The target is a bacterial enzyme of the catechol 2,3-dioxygenase-like lactoylglutathione lyase family, possibly a single domain of it. The site is a surface formed by helices and an adjoining loop, and the binder is a 112-residue nanobody.

Target sequence: MQPIIDHIQITVKDLDAAEAFYDRLMPILGFDLAHKAKGKVPAHEFEVVEYYHPALIFAINSPRSAFKDDSIHRRKPGALHHIAFKASSRNEIDELYPLIKAAGAHIVDVPKFYPQHGESYYALFFKDQEGIKYELVFEEGRMG

Starting nanobody: EVQLVESGGGLVQAGGSLRLSCVASGIIIRNNLIAWYRQPPGNERDWVATIIQGVPLYADSVKGRFTVSRDNAKNTLYLQMNSLEPEDTATYYCWDFKKKIWGQGTLVTVSS

Modelled complex:
């Protein structure tokens, strides 16, 4: 078993507003918008937008109508705390940071070292407009 | 083979204007994310501008002075630089995010 994530799907509150943001963010992260797809899933009462990368599919969906007014908080039980994308180098994180900011992300903290996670642990934390949190991370020799 | 070729750099007085071109070959510019970066003498490369889904995005240092655009028929990304300042002195590069390729760069020198 190779524990490689094939796809991730996240429920957002406002799919139209989220699509506008993720259309700007996902190309910065290497996703190919030529293969972006949209669909409806009536059996589960949502619409979905899918972003494609050779390594994984990232999708956002509308909430079921019964939950459209629910608040998002990443520390509630069962909530998405954050997703980390692996960068190829510290330089890549530094180069992508100003674009991610310009795309409209809320920057939680600038790129920096986090020695409490390891001497070479280097990361950027940011959120979408709804408070869903992401990380770009680079760490040397993790398996050592 | 993918290439990015920048041109249009030169010496210009403060307050002046230049237009840079980045001609792409081996890729279709419409289907790729290509950005302008610059490297001031003795410094790191900094992002300047790009177009994502028809929306131009700018670094704070150039907002209101620089305009990024593209011509899909000519497979070319442009950077119109107005109200140039000595701090804009740099080598300007194109970067393709998908292929991870830099152009050779074009030097812009702004004298006071």
């Amino acid at each position: 078993m190779q524990p490689i994530i094939d796809h991730i799907q996240i429920t957002v509150k406002d799919l139209d507003a989220a699509e506008a943001f993720y259309d700007r963010l996902m190309p910065i992260l290497g996703f190919d918008l030529a293969h972006k797809a949209k669909g409806k899933v009536p059996a589960h009462e949502f619409e979905v937008v899918e972003y494609y990368h050779p390594a994984l599919i990232f999708a956002i969906n509308s909430p079921r109508s019964a939950f459209k007014d629910d608040s998002i908080h990443r520390r509630k039980p069962g909530a998405l705390h954050h997703i980390a994308f692996k960068a190829s180098s510290r330089n890549e994180i530094d180069e992508l940071y100003p674009l991610i900011k310009a795309a409209g992300a809320h920057i939680v903290d600038v790129p920096k070292f986090y020695p409490q996670h390891g001497e070479s642990y280097y990361a950027l934390f940011f959120k979408d407009q709804e408070g869903i949190k992401y990380e770009l991370v680079f760490e040397e020799g993790r398996m050592g | 083979e993918v290439q990015l070729v920048e041109s249009g750099g030169g010496l210009v007085q403060a307050g002046g204007s230049l237009r840079l071109s980045c001609v792409a070959s081996g890729i279709i510019i419409r289907n790729n994310l290509i950005a302008w970066y610059r490297q001031p003498p003795g410094n790191e490369r900094d992002w300047v501008a790009t177009i994502i889904q028809g929306v131009p995005l700018y670094a704070d240092s150039v907002k209101g002075r620089f305009t990024v655009s593209r011509d899909n028929a000519k497979n070319t990304l442009y950077l119109q630089m107005n109200s140039l300042e000595p701090e804009d002195t740099a080598t300007y590069y194109c970067w393709d995010f998908k292929k991870k390729i830099w152009g050779q760069g074009t030097l812009v020198t702004v004298s006071s």

Nothing here is measured in a lab: all structures are computed, and each outcome is a prediction. Numbering runs sequentially along each chain, without an antibody numbering scheme. Mutations are always in the nanobody, and each variant is compared with the baseline, the best design so far.

Q: The nanobody's F97, in CDR3, packs against target L96 and L99. What does F97Y do?

A: The variant is predicted to bind worse, with no reliable placement on the target. The added hydroxyl may be hard to accommodate beside the leucines in this arrangement.

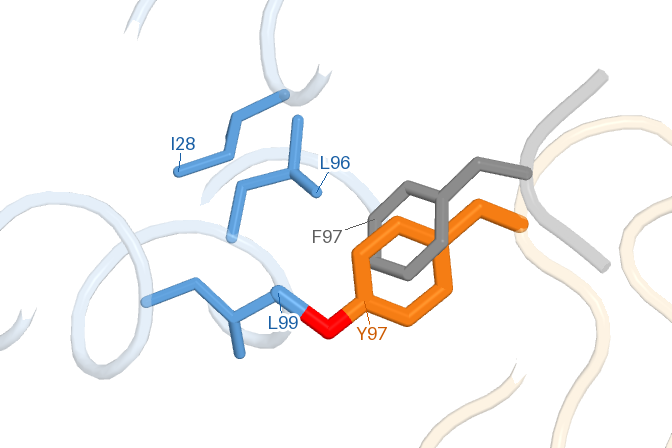
F97Y beside target I28, L96 and L99, with the old side chain gray, the new one orange and target residues blue. The close-ups each come from a single predicted structure, whose polar contacts are dashed; the discussion ignores those that don't recur across predictions.

Q: In CDR2, I52 rests on target R24 and I28. How does I52D fare?

A: Predicted binding is worse, and the docking is uncertain. Aspartate could in principle pair with arginine, but it probably costs more to replace a hydrophobic contact with a charge.

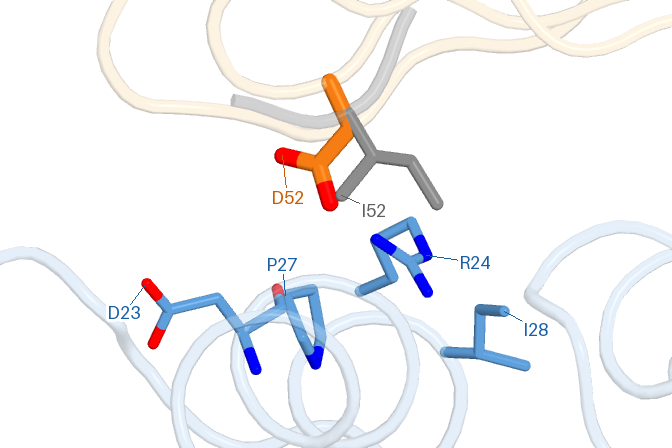
I52D overlaid on the baseline's pose, near target D23, R24, P27 and I28.

Q: What about L57G/Y58G/F97Y/K98R? In CDR2, L57 packs on target A102 and Y58 grazes it. In CDR3, F97 meets the target's leucines and K98 forms a salt bridge with target D32.

A: This combination is predicted to bind worse, and no dependable pose emerges. The glycines remove packing surface and may loosen CDR2, though no single mutation can be blamed.

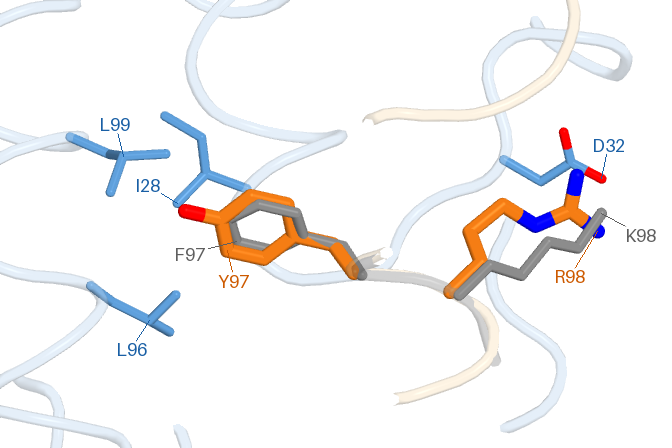
F97Y and K98R overlaid on the baseline's pose, near target I28, D32, L96 and L99.

Q: L57 lies on target A102, F97 on target L96 and L99, and K100 pairs with target E92. What follows from L57W/F97L/K100T?

A: The variant is expected to bind worse, and its position is unresolved. Extra bulk at 57, the lost ring at 97 or the lost charge at 100 could each contribute.

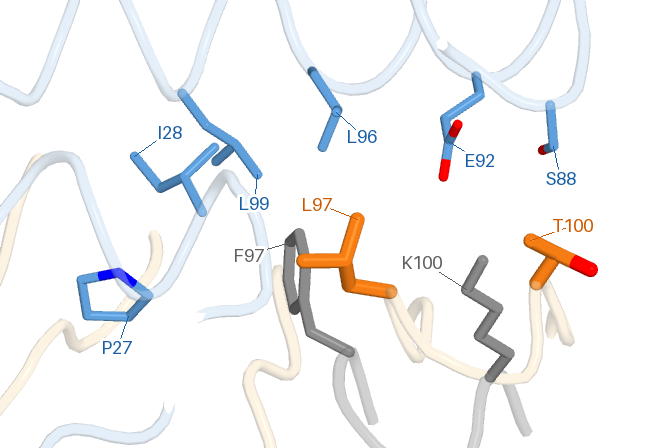
F97L and K100T near target E92, L96 and L99.

Q: I52L keeps a hydrophobic side chain where isoleucine meets target R24 and I28. What is the result?

A: It is predicted to bind worse, without a trustworthy pose. Leucine branches farther from the backbone than isoleucine, so shape may matter here as well as hydrophobicity.

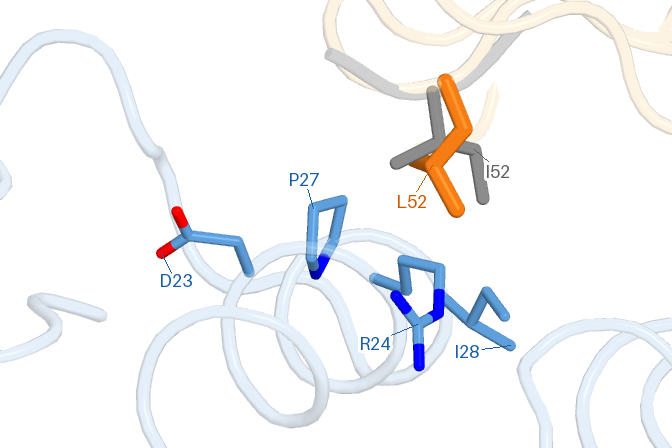
I52L near target D23, R24, P27 and I28.

Q: In CDR2, T50 brushes target L99, while L57 and, lightly, Y58 meet target A102. F97 sits on the target's leucines. How does T50I/L57H/Y58L/F97Y compare?

A: Worse binding is predicted, with no settled placement. The variant includes F97Y, already unfavorable on this baseline, so it says little about the other mutations.

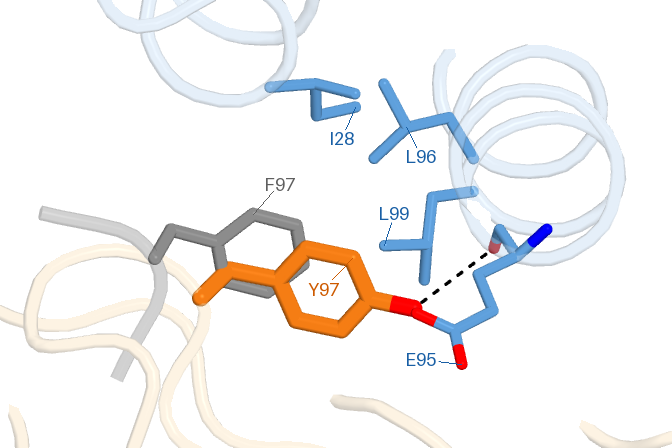
F97Y near target I28, E95, L96 and L99.

Q: P56, in CDR2, makes no lasting contact with the target. What happens with P56E?

A: This variant is predicted to bind far better and becomes the baseline. E56 makes no lasting contact either, but neighboring V55 now packs on target R24, while K98 loses its salt bridge to target D32. Removing proline's backbone constraint may let CDR2 settle more favorably.

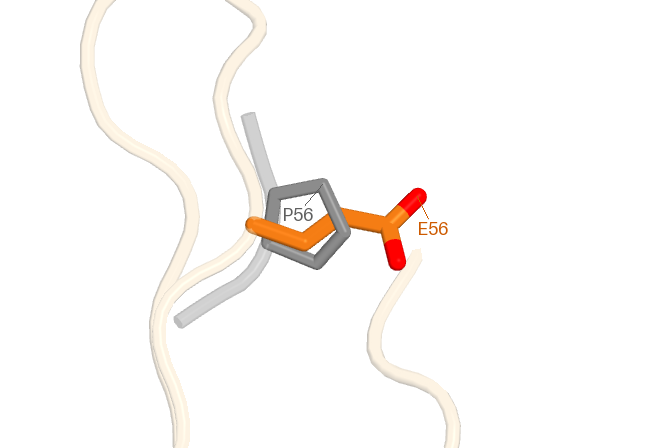
P56E, with no target residue close enough to be drawn.

Q: In CDR1, N31 packs on target A34, and the nanobody's L33 on target P27 and I28. I52 now touches target R24, P27 and I28, and Y58 skims target A102. What does N31W/L33Y/I52V/Y58V do?

A: The prediction is far worse binding, with no credible pose. The large aromatics in CDR1 may crowd the target, although their effect cannot be separated from the CDR2 changes.

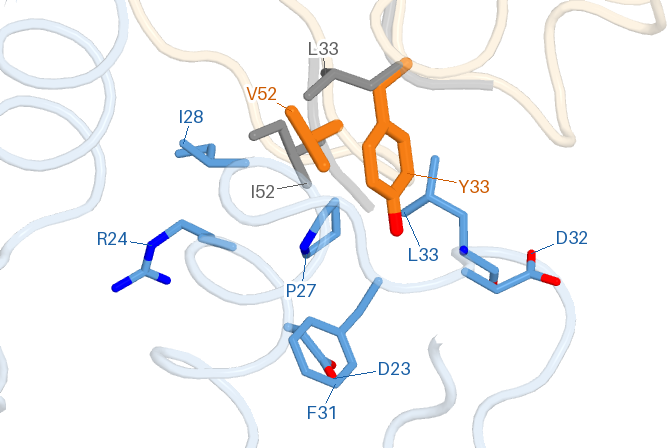
I52V and L33Y overlaid on the baseline's pose, near target R24, P27, I28 and F31.

Q: The nanobody's L33 and I52 both cover target P27 and I28, I52 also reaches target R24, E56 has no steady partner, and F97 lies on target L96 and L99. What comes of L33M/I52V/E56L/F97Y?

A: The variant is predicted to bind far better, and all its mutations carry forward as the new baseline. The pose shifts. M33 lightly touches target L96 and L99, V52 packs on target P27, L56 grazes target R24, and Y97 packs on target L99.

T50 also gains packing on target L99. Q53 gives up packing on target D23 and L33, instead resting on target P27 and hydrogen bonding to the backbone of target F31. No mutation can take sole credit, but the new seating may explain why Y97, unfavorable earlier, is now accommodated.

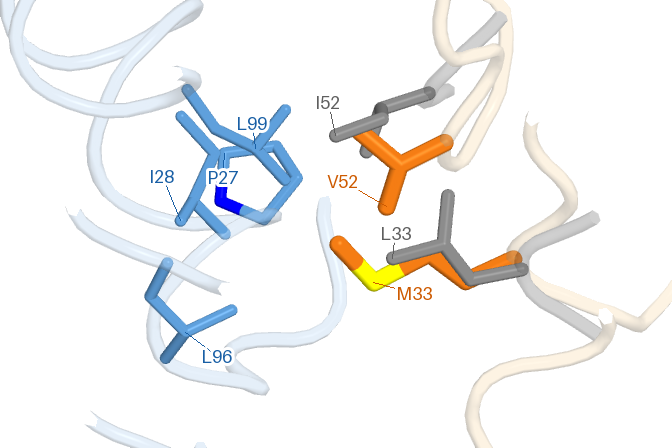
I52V and L33M, with the old binder overlaid on the variant's pose, near target P27, I28, L96 and L99.

Q: The nanobody's I28 and N32 in CDR1, and G54 in CDR2, all lack steady target contacts. How does I28T/N32S/G54T fare?

A: It is predicted to bind better and takes over as the baseline. T28 and S32 remain out of contact, T54 brushes target L33, and V55 gains packing on target P27. A subtle adjustment of CDR2 could be responsible, but the mutations are not tested separately.

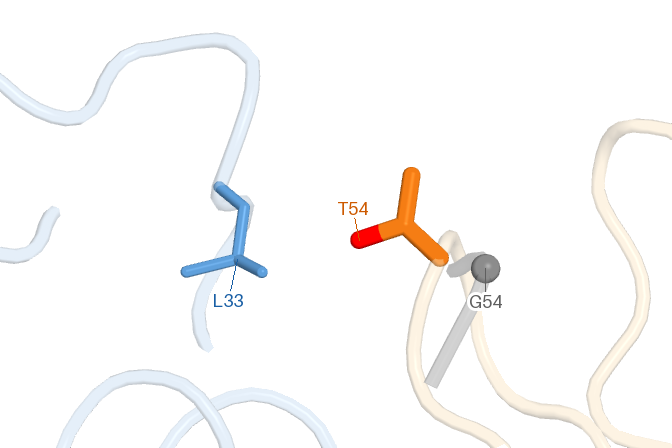
G54T beside target L33.

Q: Q53 packs on target P27 and hydrogen bonds to the backbone of target F31 and L33. L56 and Y58 lightly touch target R24 and A102, respectively. What about Q53I/L56G/Y58R?

A: Predicted binding is far worse, and the docking becomes unreliable. Isoleucine's side chain cannot make glutamine's hydrogen bonds, a plausible cause, though the other mutations may add to the loss.

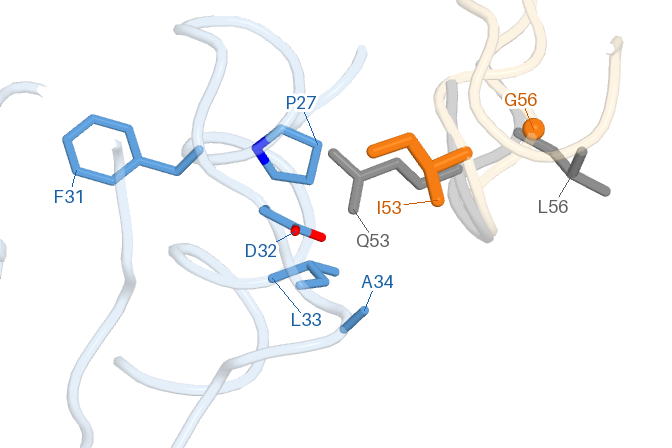
Q53I and L56G near target P27, F31, D32, L33 and A34.

Q: T28 and R30, in CDR1, have no steady partners, and L56 only skims target R24. What is the effect of T28I/R30E/L56I?

A: Predicted binding is essentially unchanged, so the baseline stays. None of the new side chains holds a contact, which probably explains why even a charge reversal is tolerated.

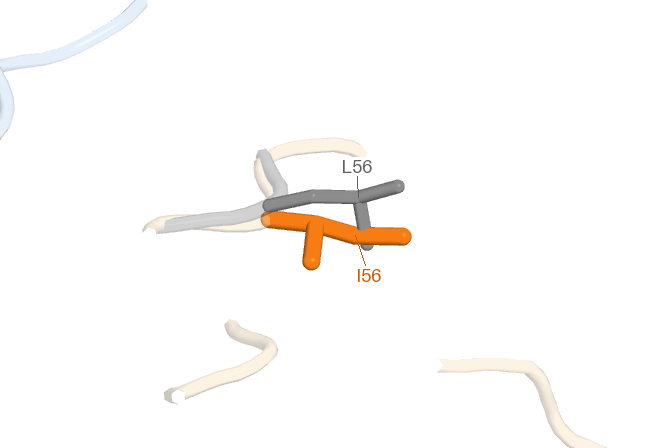
L56I, with no target residue near enough to be shown.

Q: V55, in CDR2, packs against target R24 and P27. What does V55E do?

A: The variant is predicted to bind far worse. E55 lies against target D23 and R24 and no longer packs on P27. It likely trades a good hydrophobic contact for repulsion from the aspartate, with no salt bridge to the arginine in compensation.

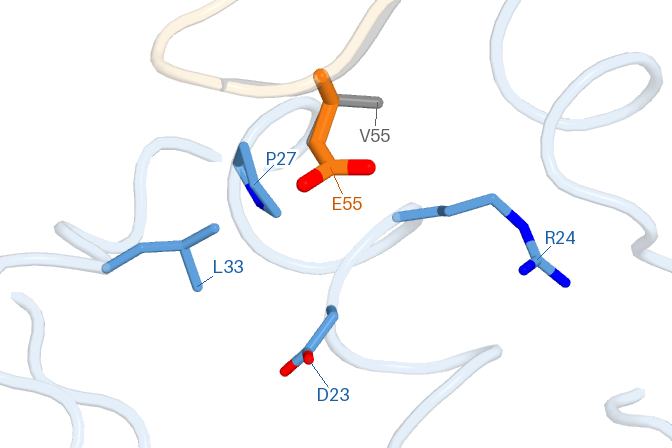
V55E near target D23, R24, P27 and L33.

Q: T50 packs on target L99. How does the larger side chain of T50F fare?

A: It is expected to bind worse. F50 reaches target I28 as well as L99, and M33 also packs on target I28, but L57 loses its contact with that residue. The ring appears to displace existing packing, so added contacts need not mean a better fit.

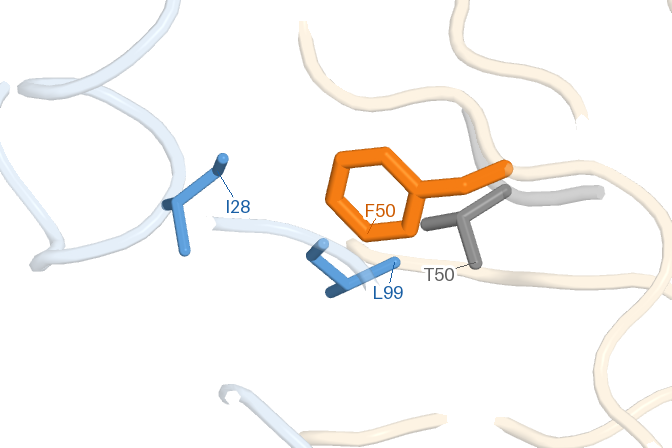
T50F near target I28 and L99.

Q: In CDR1, I29 and I34 make no steady contact, while M33 lightly touches target I28, L96 and L99. L56 grazes target R24. What follows from I29V/M33I/I34L/L56I?

A: Worse binding is predicted. None of the new residues keeps a contact, and V55 loses its packing on target P27. Isoleucine may lack methionine's reach, or the changes at 29 and 34 may reshape the loop. L56I is a weaker suspect, having appeared in a neutral variant.

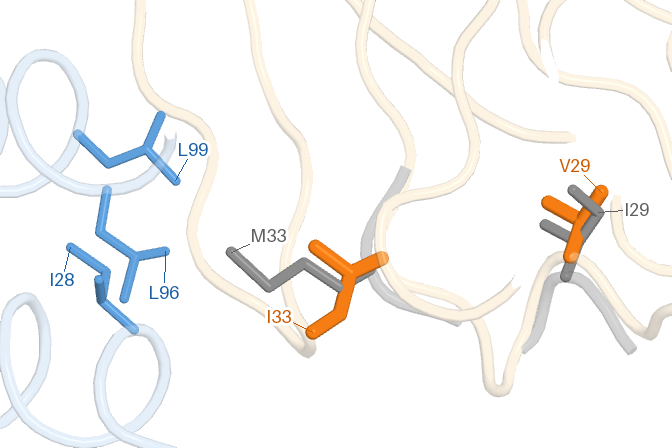
M33I and I29V near target I28, L96 and L99.

Q: T54 just brushes target L33. What happens with T54S?

A: The variant is predicted to bind about as well, and the baseline is kept. S54 makes the same light contact, suggesting that threonine's methyl group contributes little.

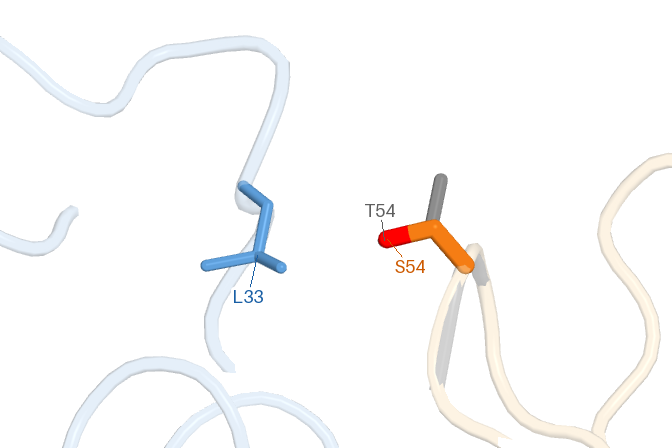
T54S beside target L33.

Q: L57 now packs on target I28, L99, A102 and A103, and Y97 on target E95 and L99. L56 and Y58 skim target R24 and A102, respectively. How does L56Y/L57M/Y58Q/Y97W compare?

A: It is predicted to bind far worse, with no convincing pose. Both 57 and 97 are well-packed positions, and changing their shapes may spoil the fit, though the individual effects are unknown.

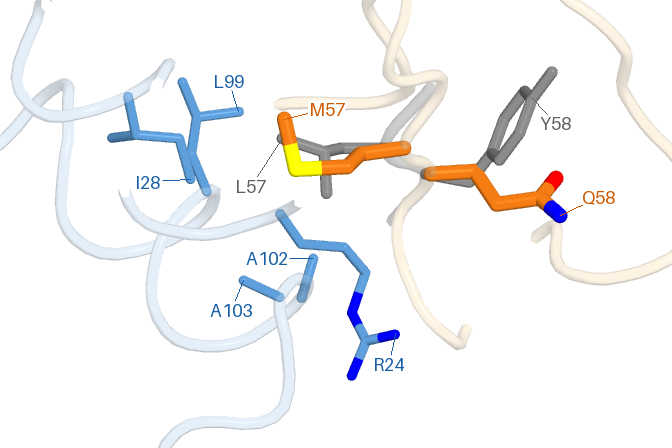
L57M and Y58Q near target R24, I28, L99, A102 and A103.

Q: T54 grazes target L33, V55 covers target R24 and P27, and L57 meets target I28, L99, A102 and A103. What comes of T54I/V55L/L57V?

A: Predicted binding is far worse, and the pose shifts. I54 has no steady contact, L55 moves onto target A102 and A103, and V57 keeps only target L99 and A102. M33 packs on target I28 and L99, and V52 on target I28, but framework W47 loses target L99 and A102, and Q53 loses its hydrogen bond to target F31. Even these mostly conservative swaps seem, together, to unseat the nanobody.

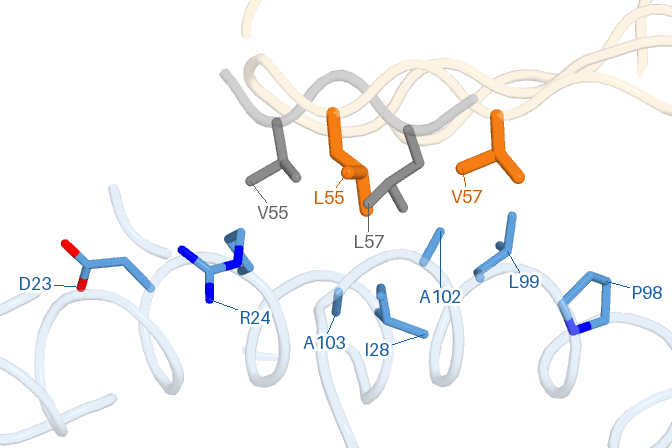
L57V and V55L near target R24, I28, L99, A102 and A103.

The best design overall carries I28T/N32S/L33M/I52V/G54T/P56L/F97Y. It is predicted to bind far better than the starting nanobody, and its interface is modelled with confidence.

Final nanobody: EVQLVESGGGLVQAGGSLRLSCVASGITIRNSMIAWYRQPPGNERDWVATIVQTVLLYADSVKGRFTVSRDNAKNTLYLQMNSLEPEDTATYYCWDYKKKIWGQGTLVTVSS

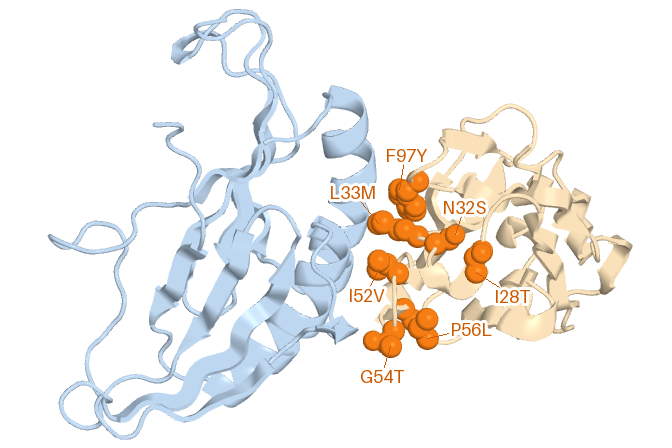
The whole final complex, with the target pale blue, the binder pale orange and side chains that differ from the start as orange spheres.

The predictions favor closely fitted packing across this target's helices. On one side, the nanobody's W47 covers target P98, L99 and A102, a compact T50 meets target L99, and L57 spans target I28, L99, A102 and A103. The aromatic Y97 rests on target E95 and L99, and K100 forms a salt bridge with target E95. On the other side, the small hydrophobic V52 and V55 cover target P27, with V55 also on target R24, while Q53 supplies a polar side chain for the backbone of target F31 and L33.

The predictions disfavor acidic residues at nanobody positions 52 and 55, leucine at 52 in the starting design, a bulky ring at 50 and proline at 56. Every variant that replaces Q53 or L57 also fares worse, though always alongside other mutations. Nanobody positions 28 and 30 appear tolerant, and 54 accepts serine or threonine. Above all, the predictions favor side chains that suit the pose as a whole, since a residue such as Y97 can be unfavorable in one design and belong in another.